User: The target is an ArsR-type helix-turn-helix protein from Actinomycetota, possibly just one domain of it.
Target sequence: MLTCEARESALARLGRALADPTRCRILVALLDGVRYPGELAAQLGLTRSNVSNHLACLRGCGLVVAA
Starting 90-residue minibinder: GGPEIKIEKNLTKKEKKKAKKAINKLSKKEIKEIIGILMDNFLKLYKNLGGKIKKAKKLFLAVVEAFAIRNGFDVKKMKKAAKKALKALN

Computed backbone of the complex, before any changes:
Amino acid sequence: MLTCEARESALARLGRALADPTRCRILVALLDGVRYPGELAAQLGLTRSNVSNHLACLRGCGLVVAA
Amino acid sequence: GGPEIKIEKNLTKKEKKKAKKAINKLSKKEIKEIIGILMDNFLKLYKNLGGKIKKAKKLFLAVVEAFAIRNGFDVKKMKKAAKKALKALN
């Protein structure tokens, strides 16, 4: 069972992840079927490093997985 | 190359089976409280997506599902509550 504190921490991490417009654009691209970091970088005009950092944040808050 | 990146919602049936079963039972009140907090995230999505409400709603529901899967909540109940909250905006 999640404690109230653990639940609030998970919600806060999610809120911080979604506050960034670039991370929201990445999520939309993933929702639209884009699957690979290189494609994300090319389509969004981002560096590979920038995409990798954003994906790490999205993985950390539980929104994405590497499959 | 490299691994595919997926929103947790878009997992295959096999991948979802590896995900943790719903072990964090929540009352209806607790679900409403969590969805209420997540609705602040809908507003962020809406703003960050340039006011594209259909896309923001679609992404919000995906976020709710991913959050429920990751934290072991009842996905069906969470999605139902999220859809109800989105309807109340209109």
């Amino acid at each position: 069972m999640l404690t109230c504190e653990a639940r609030e921490s998970a919600l806060a991490r999610l809120g911080r992840a979604l506050a960034d417009p670039t991370r929201c654009r990445i999520l939309v691209a993933l929702l639209d079927g884009v699957r690979y970091p290189g494609e994300l970088a090319a389509q969004l005009g981002l560096t590979r490093s920038n995409v990798s950092n954003h994906l790490a944040c999205l993985r950390g808050c539980g929104l994405v997985v590497a499959a | 190359g490299g691994p595919e990146i997926k929103i947790e919602k878009n997992l295959t049936k096999k991948e979802k089976k590896k995900a943790k079963k719903a072990i964090n039972k929540l009352s209806k009140k607790e679900i409403k409280e969590i969805i209420g907090i997540l609705m602040d995230n809908f507003l962020k999505l809406y703003k960050n997506l340039g006011g594209k409400i259909k896309k923001a709603k679609k992404l919000f529901l995906a976020v709710v599902e991913a959050f429920a899967i990751r934290n072991g909540f009842d996905v069906k109940k969470m999605k139902k509550a999220a859809k109800k909250a989105l309807k109340a905006l209109n």
What is the site like?

Expert: It is largely hydrophobic, spanning helical residues such as L11, L14, L18, L27 and L31 and a strand at V64 to A66. All structures and outcomes here are computed, not measured. Names like L11 denote target residues, while "position 11" denotes the binder. Each mutant is built on the current lead, initially the starting design.

User: Which way does affinity shift with E to N at position 4, L to F at 59 and R to S at 70?

Expert: Sharply downward, by prediction. In the current lead, these positions touch R35 and Y36, L27 and L31, and G62, respectively. The mutant has no reliable pose, so its contacts cannot explain the drop.

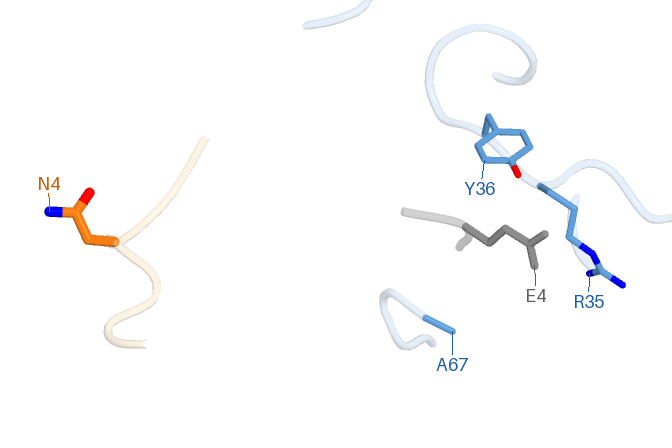
E to N at position 4, overlaid on the earlier pose near R35, Y36 and A67, with the old side chain gray, the new orange and target residues blue. Here and below, any dashes link polar atoms that lie close in one sampled model; a bond that most other predictions lack is treated as absent in the text.

User: True or false: E to F at position 4, E to S at 8 and L to W at 49 boost affinity.

Expert: False; predicted affinity plunges, and the pose is uncertain. Phenylalanine cannot make glutamate's side-chain hydrogen bond to Y36, and tryptophan may crowd C24 and V28.

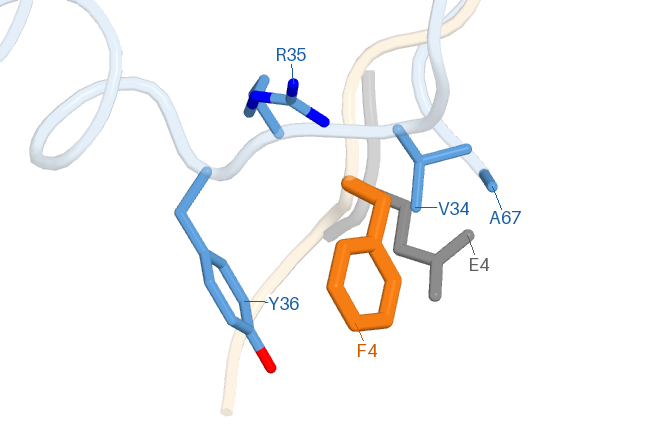
E to F at position 4, near V34, R35 and Y36.

User: Should I prioritize N to L at position 24, I to T at 37 and L to Y at 38?

Expert: No; predicted binding falls steeply. Positions 37 and 38 still meet L11, but position 24 loses M1 and L2, including a hydrogen bond to L2's backbone that leucine's side chain cannot form.

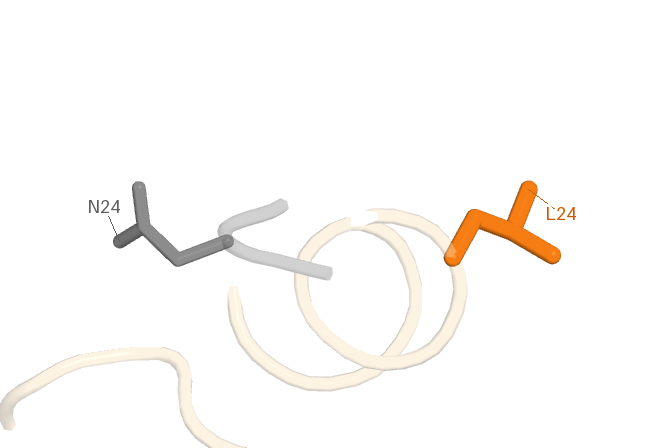
N to L at position 24, with no target residue near enough to draw.

User: Would P to G at position 3, E to N at 4 and L to A at 49 be a step backward?

Expert: Yes, a large predicted one, without a dependable pose. Glycine may loosen the loop resting on A66, and alanine offers C24 and V28 less hydrophobic surface.

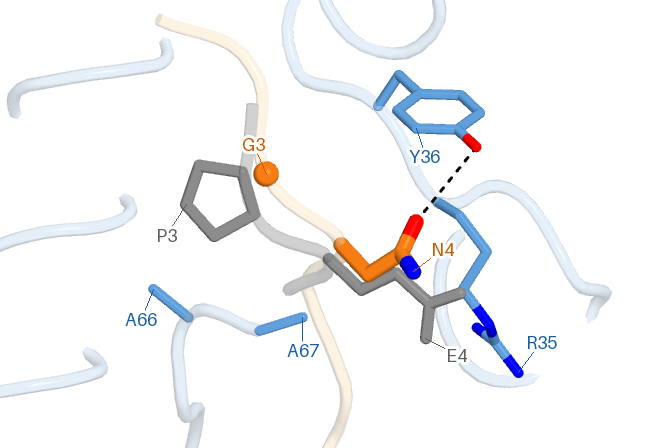
P to G at position 3 and E to N at 4, near R35, Y36 and A66.

User: Characterise the effect of G to Q at position 1, G to K at 2 and N to H at 48.

Expert: Unfavourable: modelled binding suffers. Lysine gains packing on Y36 but sits near the likewise positive R48. Histidine hydrogen-bonds to A19's backbone instead of L18's, and positions 49 and 55 lose C24 and V28, respectively.

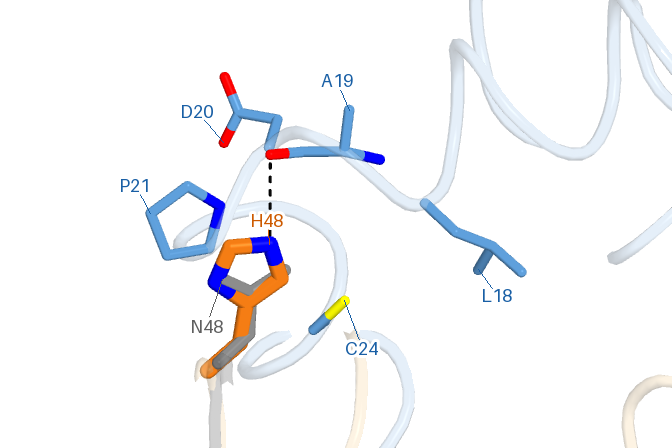
N to H at position 48, near L18, A19, P21 and C24.

User: Predict the shift from E to V at position 30, L to Y at 38 and F to L at 67.

Expert: Affinity likely drops far, and no clear pose emerges. Valine cannot keep the salt bridge to R7, and leucine may underfill phenylalanine's place against A10, L11 and L14.

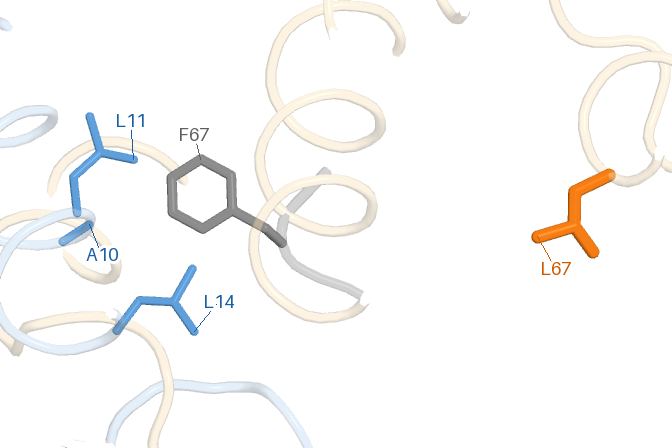
F to L at position 67, overlaid on the earlier pose near A10, L11 and L14.

User: True or false: I to L at position 7, N to D at 41 and V to I at 63 raise affinity.

Expert: True, predicted affinity goes up, and this becomes the current lead. Position 63 now reaches L18 as well as L14 and L63, plausibly filling that hydrophobic patch better. Position 7 keeps L30 and L31 but loses L27, while 41 stays on L18. No edit can take sole credit.

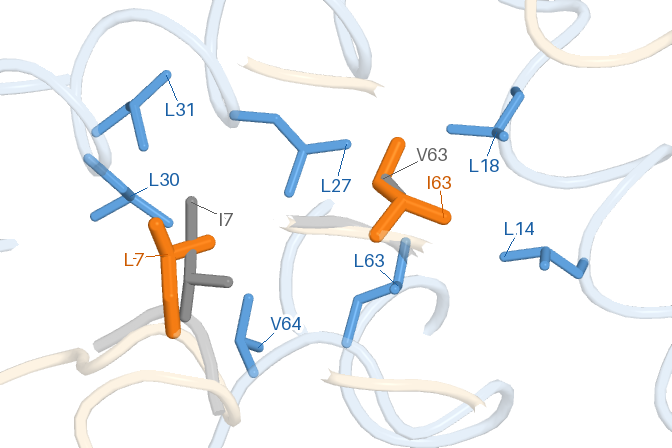
I to L at position 7 and V to I at 63, near L14, L18, L30, L31 and L63.

User: Is E to K at position 4, with L to N at 7 and I to G at 63, worth prioritizing?

Expert: No; expected binding collapses, leaving no trustworthy pose. Lysine puts a positive charge where glutamate now pairs with R35, and the other edits remove hydrophobic side chains facing target leucines.

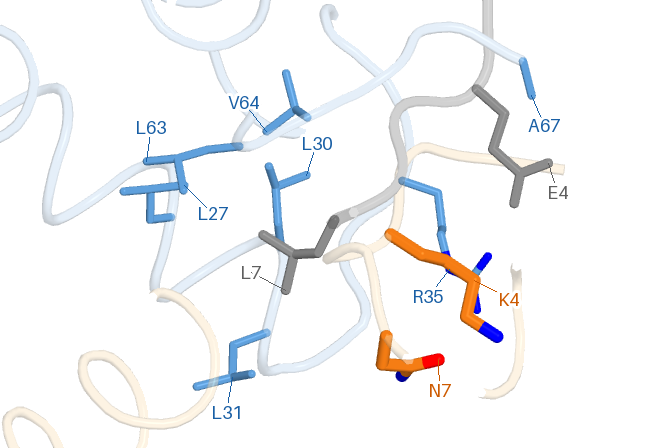
E to K at position 4 and L to N at 7, overlaid on the earlier pose near L30, L31 and R35.

User: Would L to F at position 7, E to P at 30 and K to R at 44 set the binder back?

Expert: Yes, predicted binding worsens greatly, although phenylalanine adds L27. Position 44 trades its hydrogen bond to G15's backbone for packing on L18 and A19, and position 24 loses M1 and L2. Proline may also distort the binder's second helix.

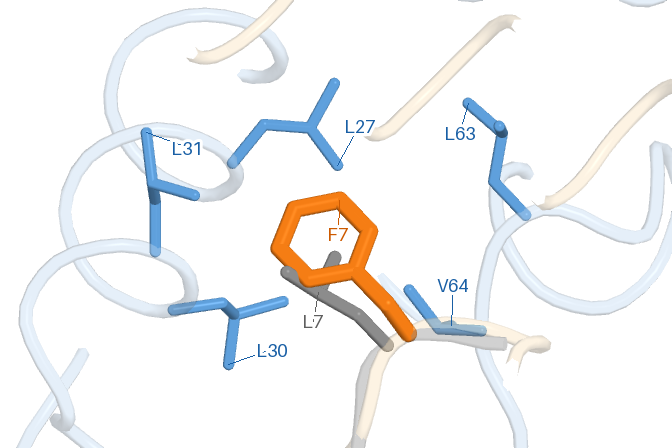
L to F at position 7, near L27, L30 and L31.

User: Characterise E to W at position 4, I to D at 34 and N to V at 48.

Expert: Strongly unfavourable in the model. Tryptophan packs on V34 and Y36 but forfeits the R35 salt bridge. Valine keeps only P21, losing C24 and the hydrogen bonds to the L18 and A19 backbone. Aspartate's new salt bridge to R7 apparently cannot compensate.

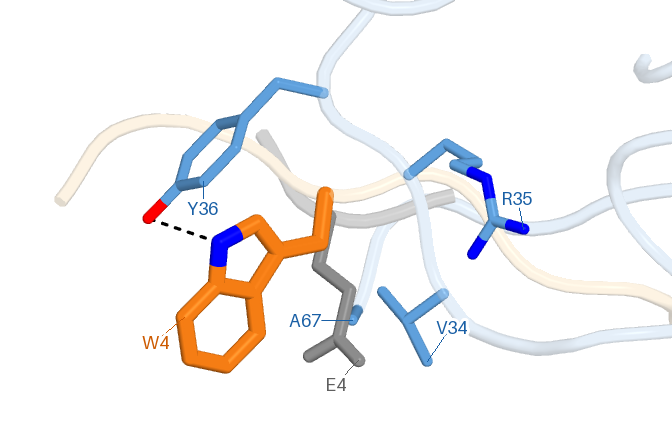
E to W at position 4, near V34, R35 and Y36.

User: Where does affinity go with E to I at position 8, E to Q at 30 and K to T at 44?

Expert: Likely upward, making this the current lead. Position 8 keeps its backbone hydrogen bond with L63 and now packs against that leucine too, a plausible source of the gain. Position 30 still only grazes R7, and 44 gives up its bond to G15.

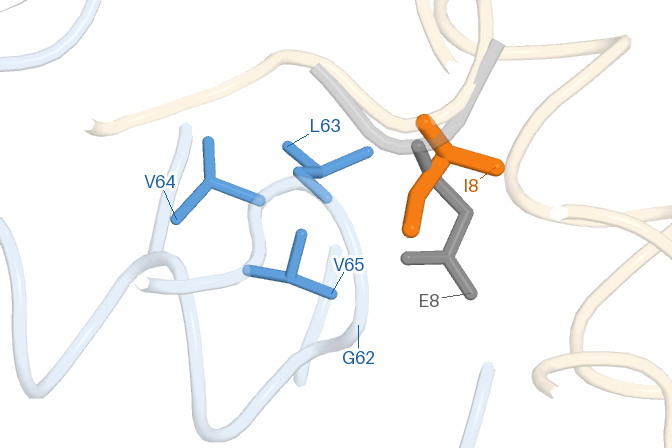
E to I at position 8, near G62, L63 and V64.

User: True or false: G to P at position 2, A to V at 19 and Q to E at 30 boost affinity.

Expert: False; predicted affinity stays about level, so the current lead stands. Proline packs on Y36, valine brushes V65 and glutamate pairs with R7, while position 3 loses A66. Added contacts need not bring a net gain.

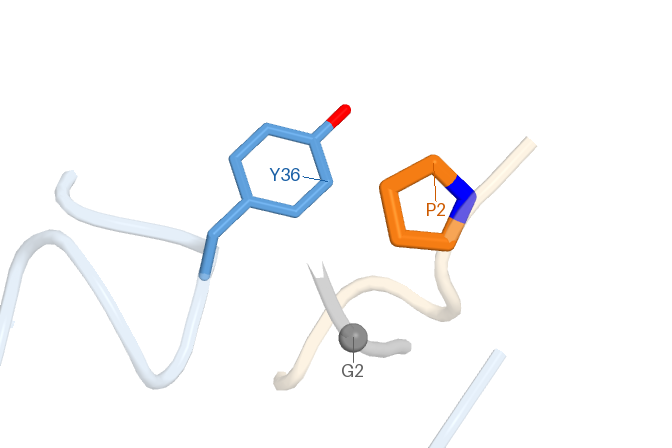
G to P at position 2, near Y36.

User: Should I prioritize L to F at position 7, L to Q at 45 and K to S at 55?

Expert: No; computed binding falls heavily, with the pose unresolved. Glutamine puts a polar group where leucine meets L18 and C24, and serine cannot maintain lysine's salt bridge to D32.

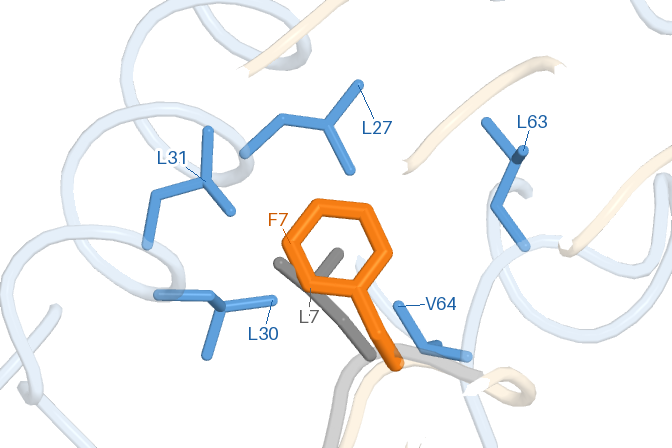
L to F at position 7, near L27, L30 and L31.

User: Would I to L at position 5, I to D at 8 and R to P at 70 be a step backward?

Expert: Yes, a big one by prediction. Isoleucine at 5 nestles among L30, P37, L55, V64 and A66, whereas leucine only skims the target and loses the backbone bond with R35. Positions 8 and 70 let go of L63 and G62. The binder's strand seems to slip, perhaps because isoleucine suits strands better.

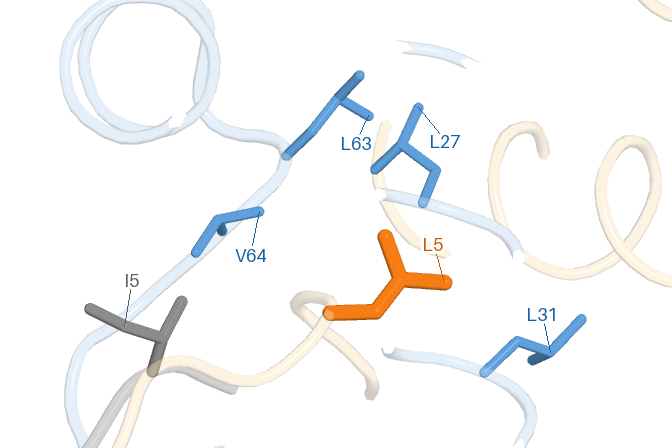
I to L at position 5, near L27, L31, L63 and V64.

User: Characterise I to L at position 34, I to L at 37 and R to K at 70.

Expert: Neutral: predicted binding is about unaltered, and the current lead stays. Position 34 moves from R7 to L11, and 37 remains on L11. Lysine keeps G62 and adds C61 and a hydrogen bond to G60's backbone, possibly offset by repulsion from R13.

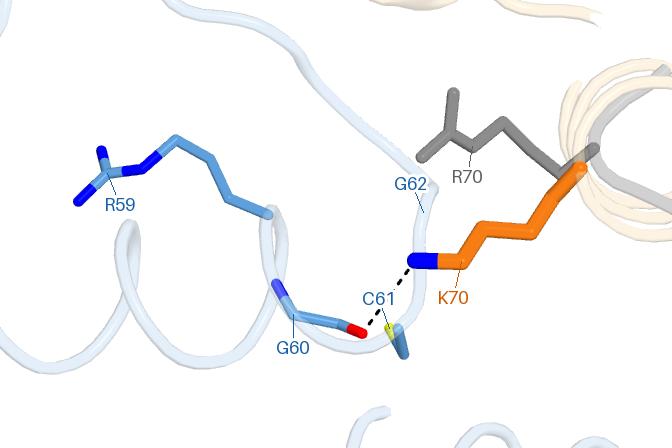
R to K at position 70, near G60, C61 and G62.

User: Predict the effect of L to N at position 7, N to E at 48 and R to G at 70.

Expert: Affinity likely drops sharply; the model cannot place the binder with confidence. Asparagine is a poor partner for L30 and L31, and charged glutamate cannot donate a hydrogen bond to L18's backbone.

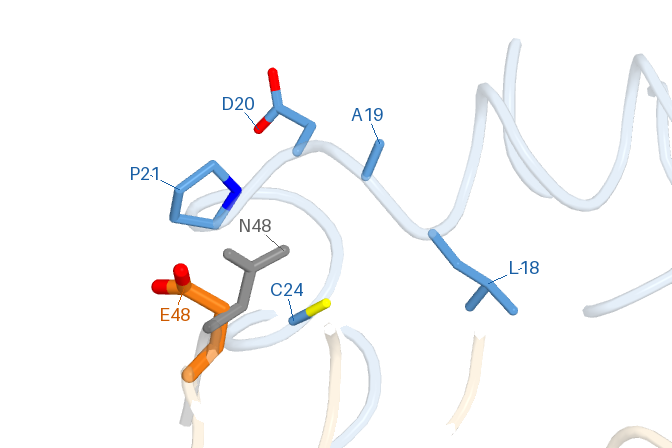
N to E at position 48, near L18, P21 and C24.

User: True or false: N to Y at position 24, N to S at 48 and F to S at 67 improve affinity.

Expert: False; expected affinity goes far down, with no settled pose. Both asparagines hydrogen-bond to target backbone, at L2 and L18, and their replacements may have the wrong reach. Serine at 67 offers A10 and L11 little packing.

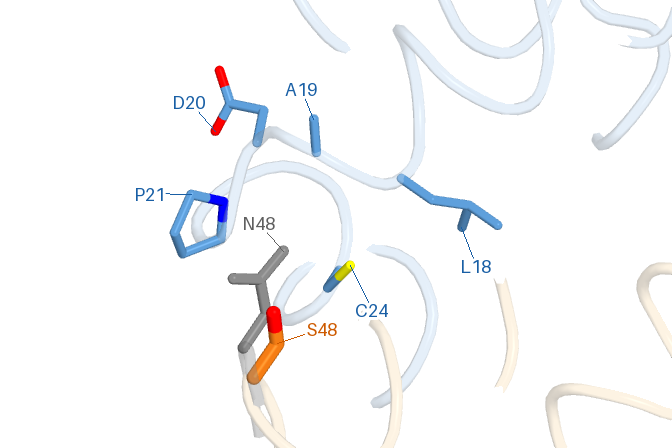
N to S at position 48, near L18, P21 and C24.

User: Do L to T at position 7, D to Y at 41 and N to F at 48 deserve priority?

Expert: No; predicted binding falls a long way, and the pose is doubtful. Threonine offers L30 and L31 less hydrophobic surface, and two new rings may crowd L18.

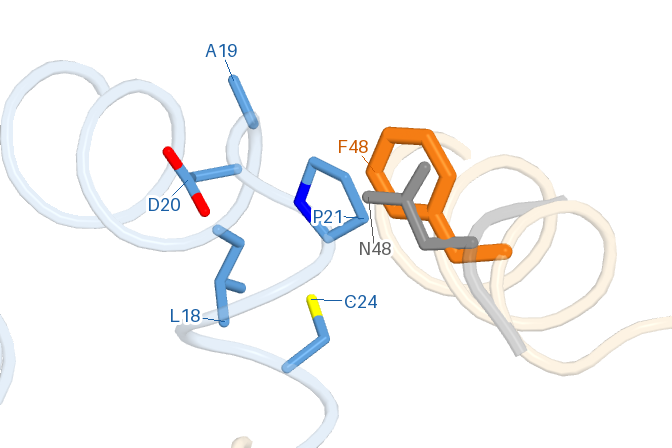
N to F at position 48, near L18, P21 and C24.

User: Would I to E at position 5, L to V at 38 and F to V at 67 be a step backward?

Expert: Yes, modelled binding worsens greatly. Glutamate gains a salt bridge to R59 but loses L30 and brings charge into a hydrophobic pocket. Both valines seem too short: 38 loses L11, and 67 loses A10 and L11, merely grazing L14.

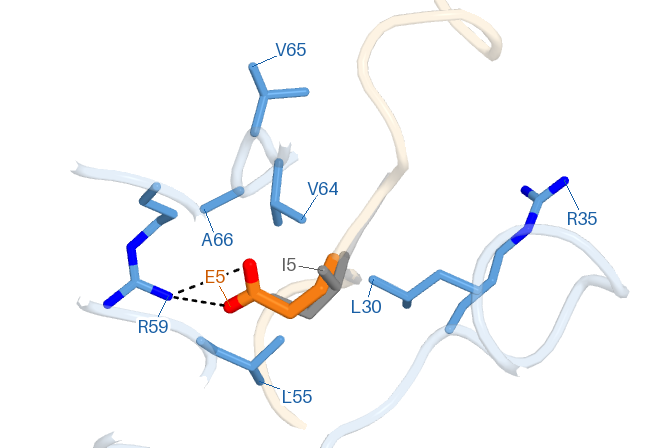
I to E at position 5, near L30, L55, R59 and V64.

User: Which design comes out best overall?

Expert: The one carrying L at position 7, I at 8, Q at 30, D at 41, T at 44 and I at 63. It has a confidently modelled interface and is predicted to bind better than the start.
Its sequence: GGPEIKLIKNLTKKEKKKAKKAINKLSKKQIKEIIGILMDDFLTLYKNLGGKIKKAKKLFLAIVEAFAIRNGFDVKKMKKAAKKALKALN

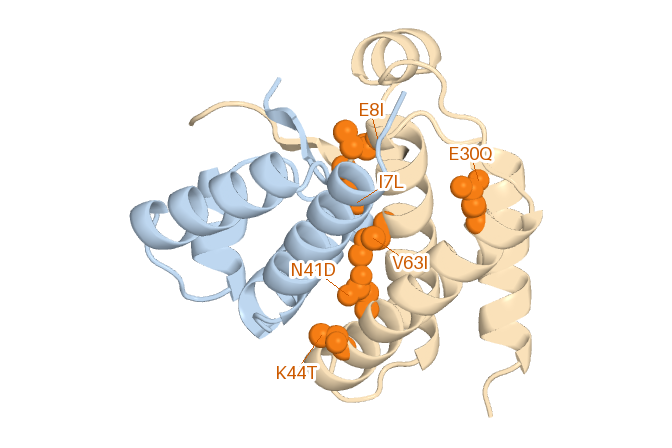
The final complex, with the target pale blue, the binder pale orange and side chains changed from the start as orange spheres.

User: What does this target want from a binder?

Expert: Edits come in groups, so individual preferences are inferences. The predictions favor a binder strand and flanking loops, positions 4 to 8, backbone-bonded to R35, L63, V65 and A67. They favor glutamate at 4 beside R35, isoleucine at 5 in its hydrophobic pocket, leucine at 7 on L30 and L31, and isoleucine at 8 on L63.

On the binder's helices, they favor leucine at 38, 45, 49 and 59 against the target's hydrophobic face, isoleucine at 63 among L14, L18 and L63, and phenylalanine at 67 over A10 and L11. Polar support comes from asparagines at 24 and 48, bonding to target backbone, lysine at 55 by D32, and arginine or lysine at 70.

They argue against shrinking the central hydrophobic side chains, putting charges or extra rings among them, introducing proline or glycine into helices, or trading existing packing and hydrogen bonds for a new salt bridge.